# Minibinder designs against L-fuculose-phosphate aldolase

The target is L-fuculose-phosphate aldolase from the Terrabacteria group.

Target sequence: MEYLLSKDDVLKLSYISQKIVDKQLVVGPGGNISIRTNNIMWISPSGFALDQIQEDQWVPVQIHNGQSLHPTLRPSSEIAMHLEIYRNRKDINAIVHTHPPITIGIISTEHNEIPAMFPDFVALVGKVPFIEYVVPCSTELANSVINILQDPAYNALYLKNHGLITLGTNIMQAYYRTEIIENAAKVFWVSKTVGTPRALLEHEIQEILNLEAEKYRQKLLERG

Starting binder: SDDLSDFELLNLKVELQMEADRKAANGDDDPSGEFGGFTAAELARMREAVHRELQERARRRQQ

A model of the two together, with the target as the first chain:
């Protein structure tokens, strides 16, 4: 069944949930992740550390009406923003929300972004917009998030004084975007400590983007 | 159903709900799918039975 949670899905969710905790991208029961299988979202339960979620504890929610189908566990308290993203982004099947400390530290200043200083940030993440602080676990937050993330050009969003949202066509992609963004925060922080950060120039960004587009086109031709 | 794990019962509950939604969208007489031979009323009873079983298992674990 294309909307059911497979054992393979659970293995991927468990692997990523463990990596998030191991990489210190959340503290305690912080953070929440979800995947979509058609009209069903499977989201982390409220009150659990991400590395302690058992296979029967992922919470199935019908996306169109927000109805939880889990008999005993509550979905994450930040469910509203996951639902709004899936309702407005049909290209997205995974959402990762974390509290990466270096990213938060940088974007909770006059810095509204982290500069693109290395190729993987350009190729896998792209431009990352921001929003000002909004109280967590609220419909106001969900509305502010979707006002920006409804644009399919964006695959991540900085939440000033709060955290990071990343999107993906699968859970691995959403997680890798999180990892790359926190790594870019570290790179930027180090560069400011030892010198003047050098962002990639526009033509350098275009060269990277052109290479990825050619690789994609060649793969399509090889399939034919 | 006594042999199904909590994980399998949860997936069954989801499956029964999606079948009920499909019947509501397409009418009660659509026989397609694994549970297509069941009426909306039969699907509702099955969903309630699975829901009660999962709640009872949760209650037993708390004792």
């Amino acid at each position: 069944m294309e909307y059911l949670l497979s054992k393979d899905d659970v293995l991927k969710l468990s692997y990523i949930s463990q990596k998030i905790v191991d990489k210190q991208l959340v503290v305690g029961p912080g953070g929440n992740i979800s995947i979509r299988t058609n009209n069903i979202m499977w989201i982390s339960p409220s009150g659990f550390a991400l590395d302690q979620i058992q296979e029967d504890q992922w919470v199935p929610v019908q996306i169109h009406n927000g109805q939880s189908l889990h008999p005993t566990l509550r979905p994450s308290s930040e469910i509203a923003m996951h639902l709004e993203i899936y309702r407005n982004r049909k290209d997205i099947n995974a959402i990762v929300h974390t509290h990466p400390p270096i990213t938060i530290g940088i974007i909770s200043t006059e810095h509204n972004e982290i500069p693109a200083m290395f190729p993987d940030f350009v190729a896998l993440v792209g431009k990352v917009p921001f929003i000002e602080y909004v109280v967590p676990c609220s419909t106001e937050l969900a509305n502010s998030v979707i006002n920006i993330l409804q644009d399919p050009a964006y695959n991540a969003l900085y939440l000033k004084n709060h955290g990071l949202i990343t999107l993906g066509t699968n859970i691995m992609q959403a997680y890798y975007r999180t990892e790359i963004i926190e790594n870019a925060a570290k790179v930027f922080w180090v560069s400011k400590t030892v010198g003047t950060p050098r962002a990639l120039l526009e033509h350098e960004i275009q060269e990277i983007l052109n290479l990825e587009a050619e690789k994609y086109r060649q793969k399509l031709l090889e399939r034919g | 159903s006594d042999d199904l794990s909590d994980f399998e019962l949860l997936n069954l509950k989801v499956e029964l709900q999606m079948e009920a939604d499909r019947k509501a969208a397409n009418g009660d007489d659509d026989p397609s799918g694994e549970f297509g031979g069941f009426t909306a009323a039969e699907l509702a009873r099955m969903r309630e039975a699975v829901h009660r079983e999962l709640q009872e298992r949760a209650r037993r674990r708390q004792q």

All structures and effects on binding described here come from computation, not from experiment.

## 1. Leu54 to Arg

Leu54, on the binder's second helix, rests against target Pro71. Changing it to Arg sharply lowers predicted affinity, so the starting binder remains the reference, the best design so far. The variant cannot be placed reliably on the target. A charged side chain is probably a poor partner for the nonpolar proline ring.

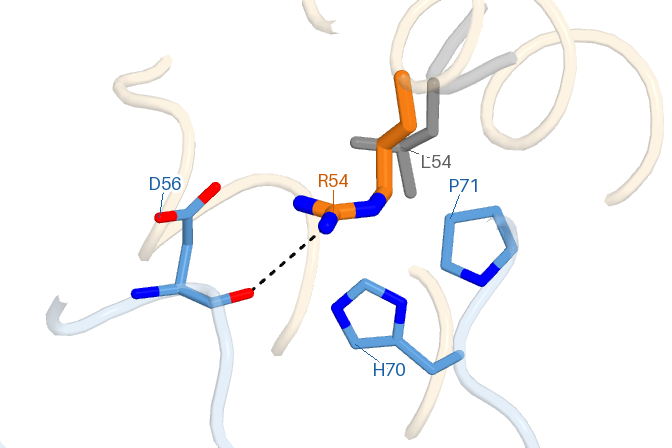
Binder Leu54 to Arg near target Asp56, His70 and Pro71, with the old side chain gray, the new one orange and target residues blue. These views use one predicted model apiece and draw its polar contacts as dashes; the text counts only contacts that most of the models share.

## 2. Phe7 to Asn

Phe7, on the binder's first helix, lies against target Leu5, Lys7, Val10 and Glu55. With Asn here, the target is predicted to be bound far worse than by the reference. No dependable binding position emerges, possibly because a small amide cannot cover the same surface as the ring.

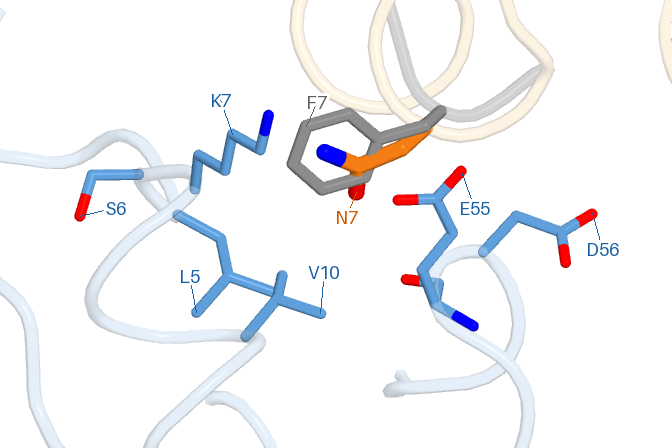
Binder Phe7 to Asn, with target Leu5, Lys7, Val10 and Glu55.

## 3. Met18 to Lys, Asp21 to Glu and Leu54 to Val

Binder Met18 touches target Tyr3 and Ile40, Asp21 hydrogen-bonds to target Gln62, and Leu54 meets target Pro71. Carrying all three replacements, the binder is severely impaired in predicted binding. Its placement is uncertain, and the loss cannot be assigned to any one change.

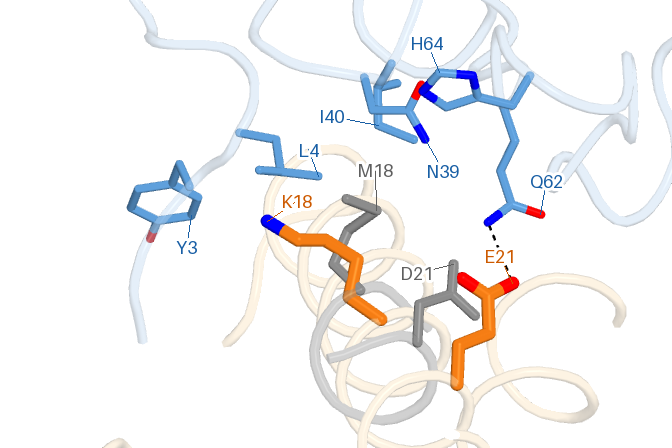
Binder Met18 to Lys and Asp21 to Glu, with target Tyr3, Ile40 and Gln62.

## 4. Asp6 to Pro, Gln17 to His and Leu54 to Lys

Binder Asp6 sits against the like-charged target Asp56, Gln17 against target Leu69, and Leu54 against target Pro71. Together, the replacements cut predicted affinity steeply. The model offers no trustworthy arrangement of the complex. Proline may disturb the first helix and Lys54 puts a charge where Arg did, but neither effect is isolated.

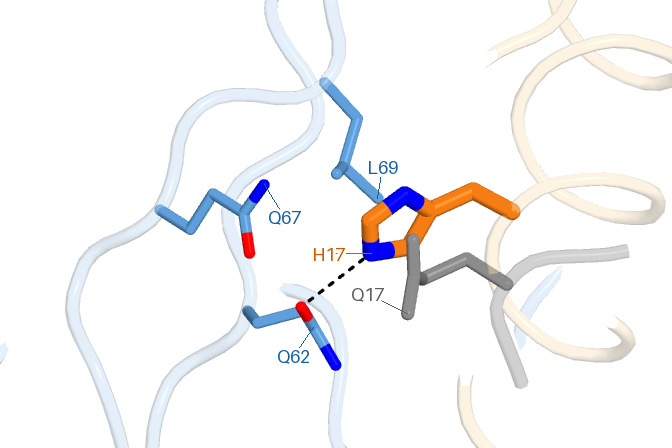
Binder Gln17 to His, with target Gln62, Gln67 and Leu69.

## 5. Leu10 to Pro

Binder Leu10 nestles among target Trp42, Pro60 and His70. After its replacement with Pro, the target is expected to be bound much more weakly than by the reference. The variant finds no convincing position. Proline lacks leucine's reach and the backbone NH needed within a helix, so both packing and fold probably suffer.

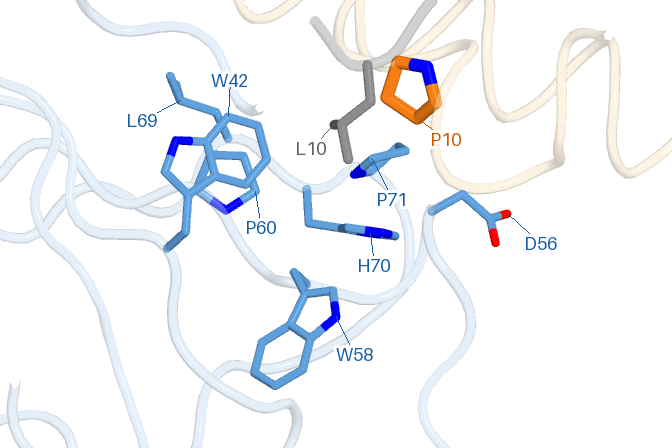
Binder Leu10 to Pro, laid onto the earlier design's pose, with target Trp42, Pro60 and His70.

## 6. Asn11 to Met

Binder Asn11 touches target Leu4 and hydrogen-bonds to the backbone of target Leu5. Carrying Met instead, the binder is impaired in modelled binding, and the reference stays. Met11 contacts target Leu5 and Trp42, while binder Phe7 gains target Asp56. The added packing apparently does not make up for the lost hydrogen bond.

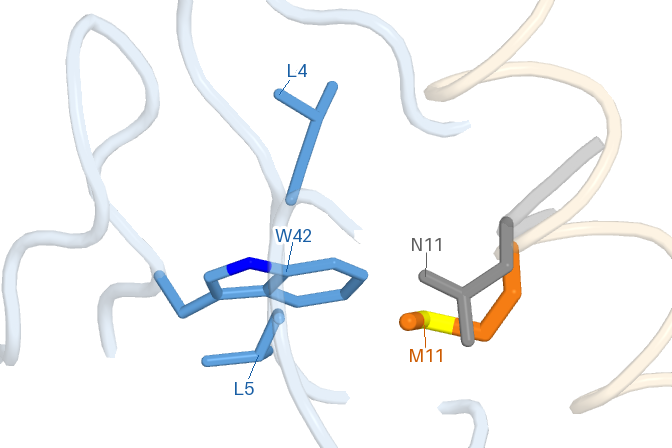
Binder Asn11 to Met, with target Leu4, Leu5 and Trp42.

## 7. Met18 to Glu

Binder Met18 lies on target Tyr3 and Ile40. Changing it to Glu raises predicted affinity, and this design becomes the reference. Glu18 keeps those contacts and adds hydrogen bonds to target Asn39 and Gln62. It likely suits this mixed surface because its carbon stem covers the nonpolar part while its carboxylate reaches the amides.

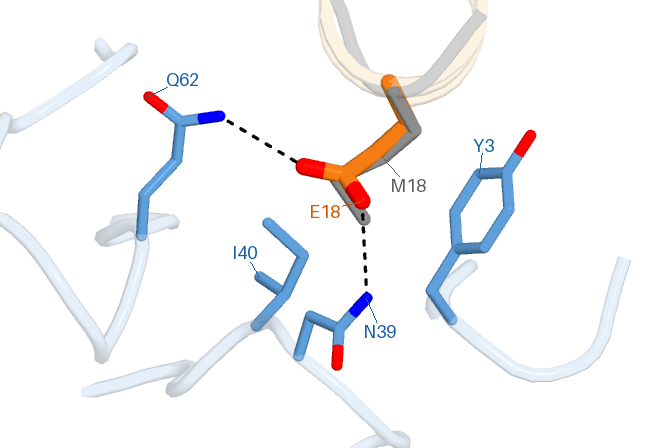
Binder Met18 to Glu, with target Tyr3, Asn39, Ile40 and Gln62.

## 8. Lys13 to Ile

Binder Lys13 hydrogen-bonds to the backbone of target Leu69. With Ile here, the target is predicted to be bound better than by the reference, so the replacement is carried forward.

Ile13 gives up the hydrogen bond and settles against target Pro71. Binder Gln55 now also touches Pro71 and hydrogen-bonds to its backbone, and binder Leu10 reaches target Asp56. Closer packing around the proline seems worth more than a bond from a flexible lysine.

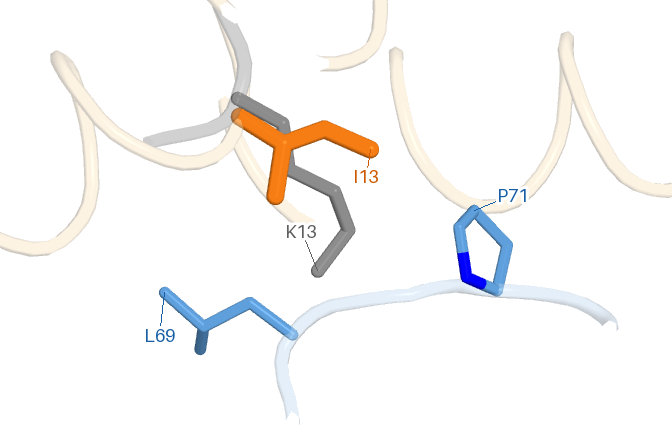
Binder Lys13 to Ile, with target Leu69 and Pro71.

## 9. Asp6 to Asn, Leu10 to Tyr and His51 to Ala

Binder Asp6 adjoins target Asp56, Leu10 contacts target Trp42, Asp56, Pro60 and His70, and His51 touches target Pro71. With these replacements, the binder is impaired in predicted binding relative to the reference.

Asn6 trades charge repulsion for a hydrogen bond to Asp56. Tyr10 hydrogen-bonds to His70 and touches Asp56 and Pro71, but leaves Trp42 and Pro60. Ala51 only grazes Pro71. Lost nonpolar packing may outweigh the new bonds, though the individual effects are unknown.

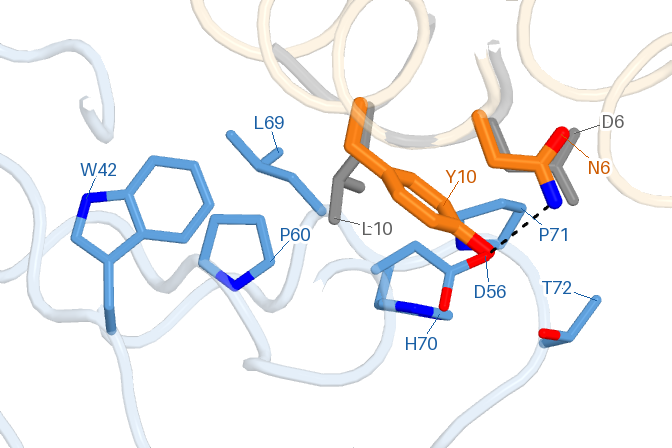
Binder Leu10 to Tyr and Asp6 to Asn, with target Trp42, Asp56, Pro60 and His70.

## 10. Leu10 to Gln

In the reference, binder Leu10 sits among target Trp42, Asp56, Pro60 and His70. Changing it to Gln greatly lowers computed affinity. Gln10 keeps Pro60 and His70 and hydrogen-bonds to the backbone of target Leu69, but loses Trp42 and Asp56. As with Tyr, this suggests that a hydrogen bond is a poor substitute for nonpolar contact with the tryptophan.

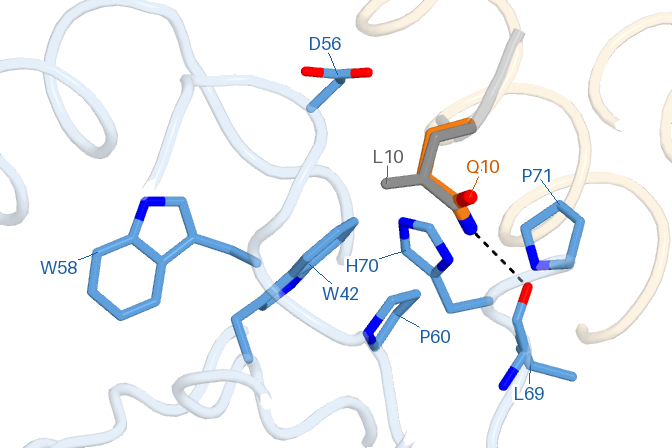
Binder Leu10 to Gln, with target Trp42, Pro60, Leu69 and His70.

## 11. Asn11 to Phe, Glu18 to Lys and Gln55 to Met

Binder Asn11 hydrogen-bonds to the backbone of target Leu5, Glu18 to target Asn39 and Gln62, and Gln55 to the backbone of target Pro71. Following these replacements, the target is expected to be bound far worse than by the reference.

All those bonds disappear. Phe11 spreads across target Tyr3, Ser6, Lys7, Val10 and Trp42, Lys18 keeps only Ile40, and Met55 merely brushes Pro71 and Thr72. Binder Phe7, Ile13 and Val14 lose target Leu5, Pro71 and Leu4, respectively. The bulky ring may displace the helix, but no single replacement can be blamed.

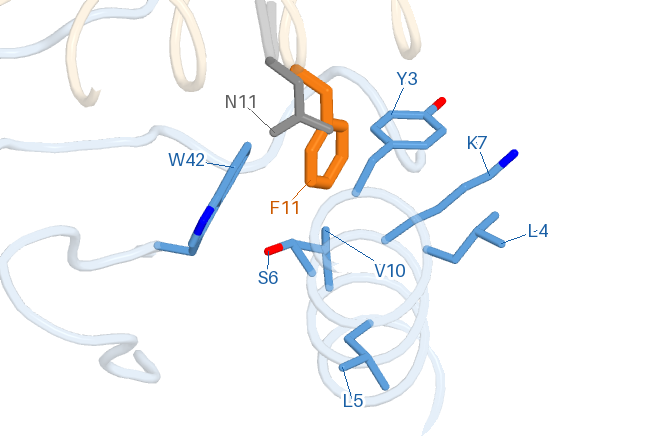
Binder Asn11 to Phe, with target Tyr3, Leu4, Leu5 and Trp42.

## 12. Glu15 to Gln, Ala44 to Ile and His51 to Thr

Binder Glu15 touches target Met1 and Tyr3, Ala44 on the second helix has no lasting target contact, and His51 touches target Pro71. Carrying these replacements, the binder is improved in predicted binding and becomes the reference. Gln15 keeps only Tyr3, Ile44 still makes no consistent contact, and Thr51 stays on Pro71. The contacts explain neither the gain nor which change provides it.

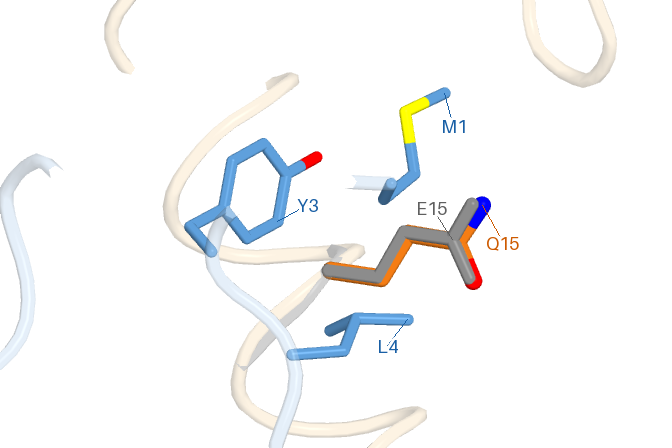
Binder Glu15 to Gln, with target Met1, Tyr3 and Leu4.

## 13. Phe7 to Lys

Binder Phe7 covers target Leu5, Lys7, Val10 and Glu55. Replacing it with Lys lowers predicted affinity. The new lysine hydrogen-bonds to the Leu5 backbone and still touches Leu5, Val10 and Glu55, but not the target's own Lys7. Binder Leu10 also loses target Asp56. A slender chain probably fills this site less well than a ring.

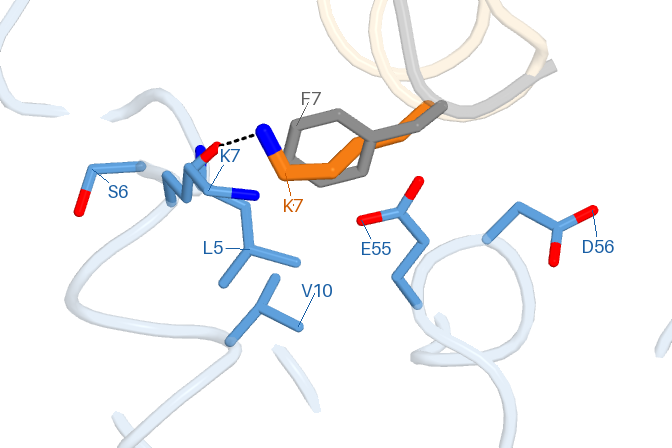
Binder Phe7 to Lys, with target Leu5, Lys7, Val10 and Glu55.

## 14. Phe7 to Gln

The reference still has Phe7 against target Leu5, Lys7, Val10 and Glu55. With Gln here, the target is modelled as less well bound. Gln7 makes only glancing contact with target Leu5, Trp42, Glu55 and Asp56, and binder Leu10 again loses Asp56. Together with Asn and Lys, this points to a need for a broad nonpolar side chain.

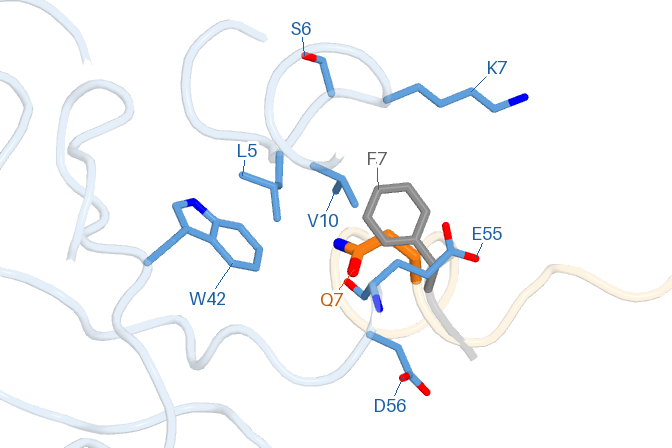
Binder Phe7 to Gln, with target Leu5, Trp42, Glu55 and Asp56.

## 15. Thr51 to Val

Binder Thr51 rests on target Pro71. Carrying Val instead, the binder is about unchanged in predicted binding, and the reference keeps Thr. The similarly shaped Val51 makes the same contact, suggesting that the hydroxyl contributes little.

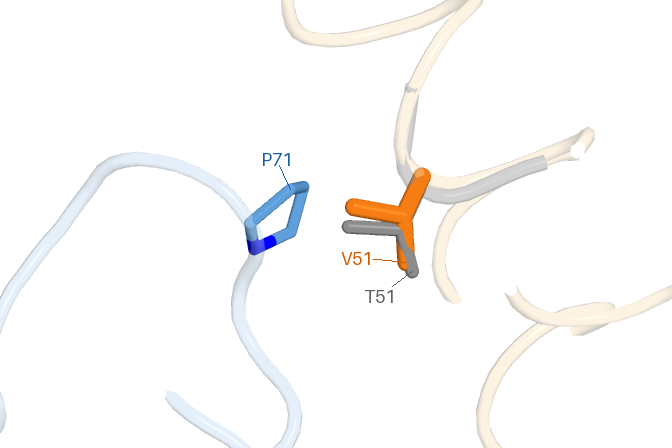
Binder Thr51 to Val, with target Pro71.

## The final design

The best design overall is design 12, which combines Lys13 to Ile, Glu15 to Gln, Met18 to Glu, Ala44 to Ile and His51 to Thr. Its interface is modelled with confidence, and it is predicted to bind far better than the starting binder.

Final binder: SDDLSDFELLNLIVQLQEEADRKAANGDDDPSGEFGGFTAAELIRMREAVTRELQERARRRQQ

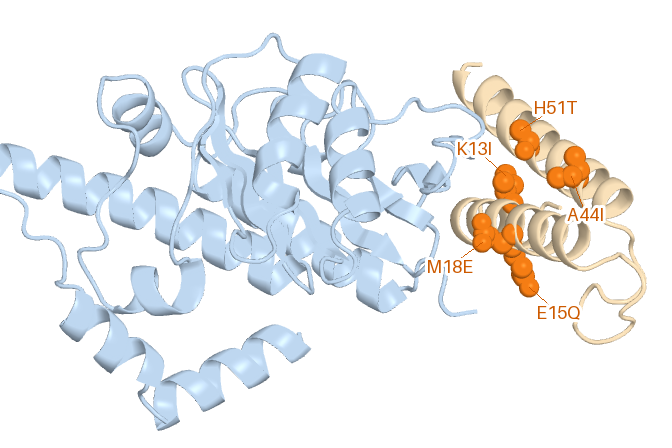
The final complex, with the target pale blue, the binder pale orange and side chains that differ from the start as orange spheres.

## What this target wants

On the binder's first helix, the predictions favor nonpolar side chains: Phe7 over target Leu5 and Val10, and Leu10 against target Trp42 and Pro60. Binder Val14 also contacts Trp42 and Pro60, but is never varied. Around target Pro71, they favor Ile13, Leu54 and either Thr or Val at binder position 51.

The favored polar residues are those that make hydrogen bonds while preserving packing: Asn11 to the target's Leu5 backbone, and Glu18 to its Asn39 and Gln62. Binder Asp21 and Gln55 also form hydrogen bonds, though neither is tested alone.

The predictions argue against polar side chains at binder positions 7 and 10, proline at 10, a positive charge at 54, and trading Asn11's backbone bond for nonpolar bulk.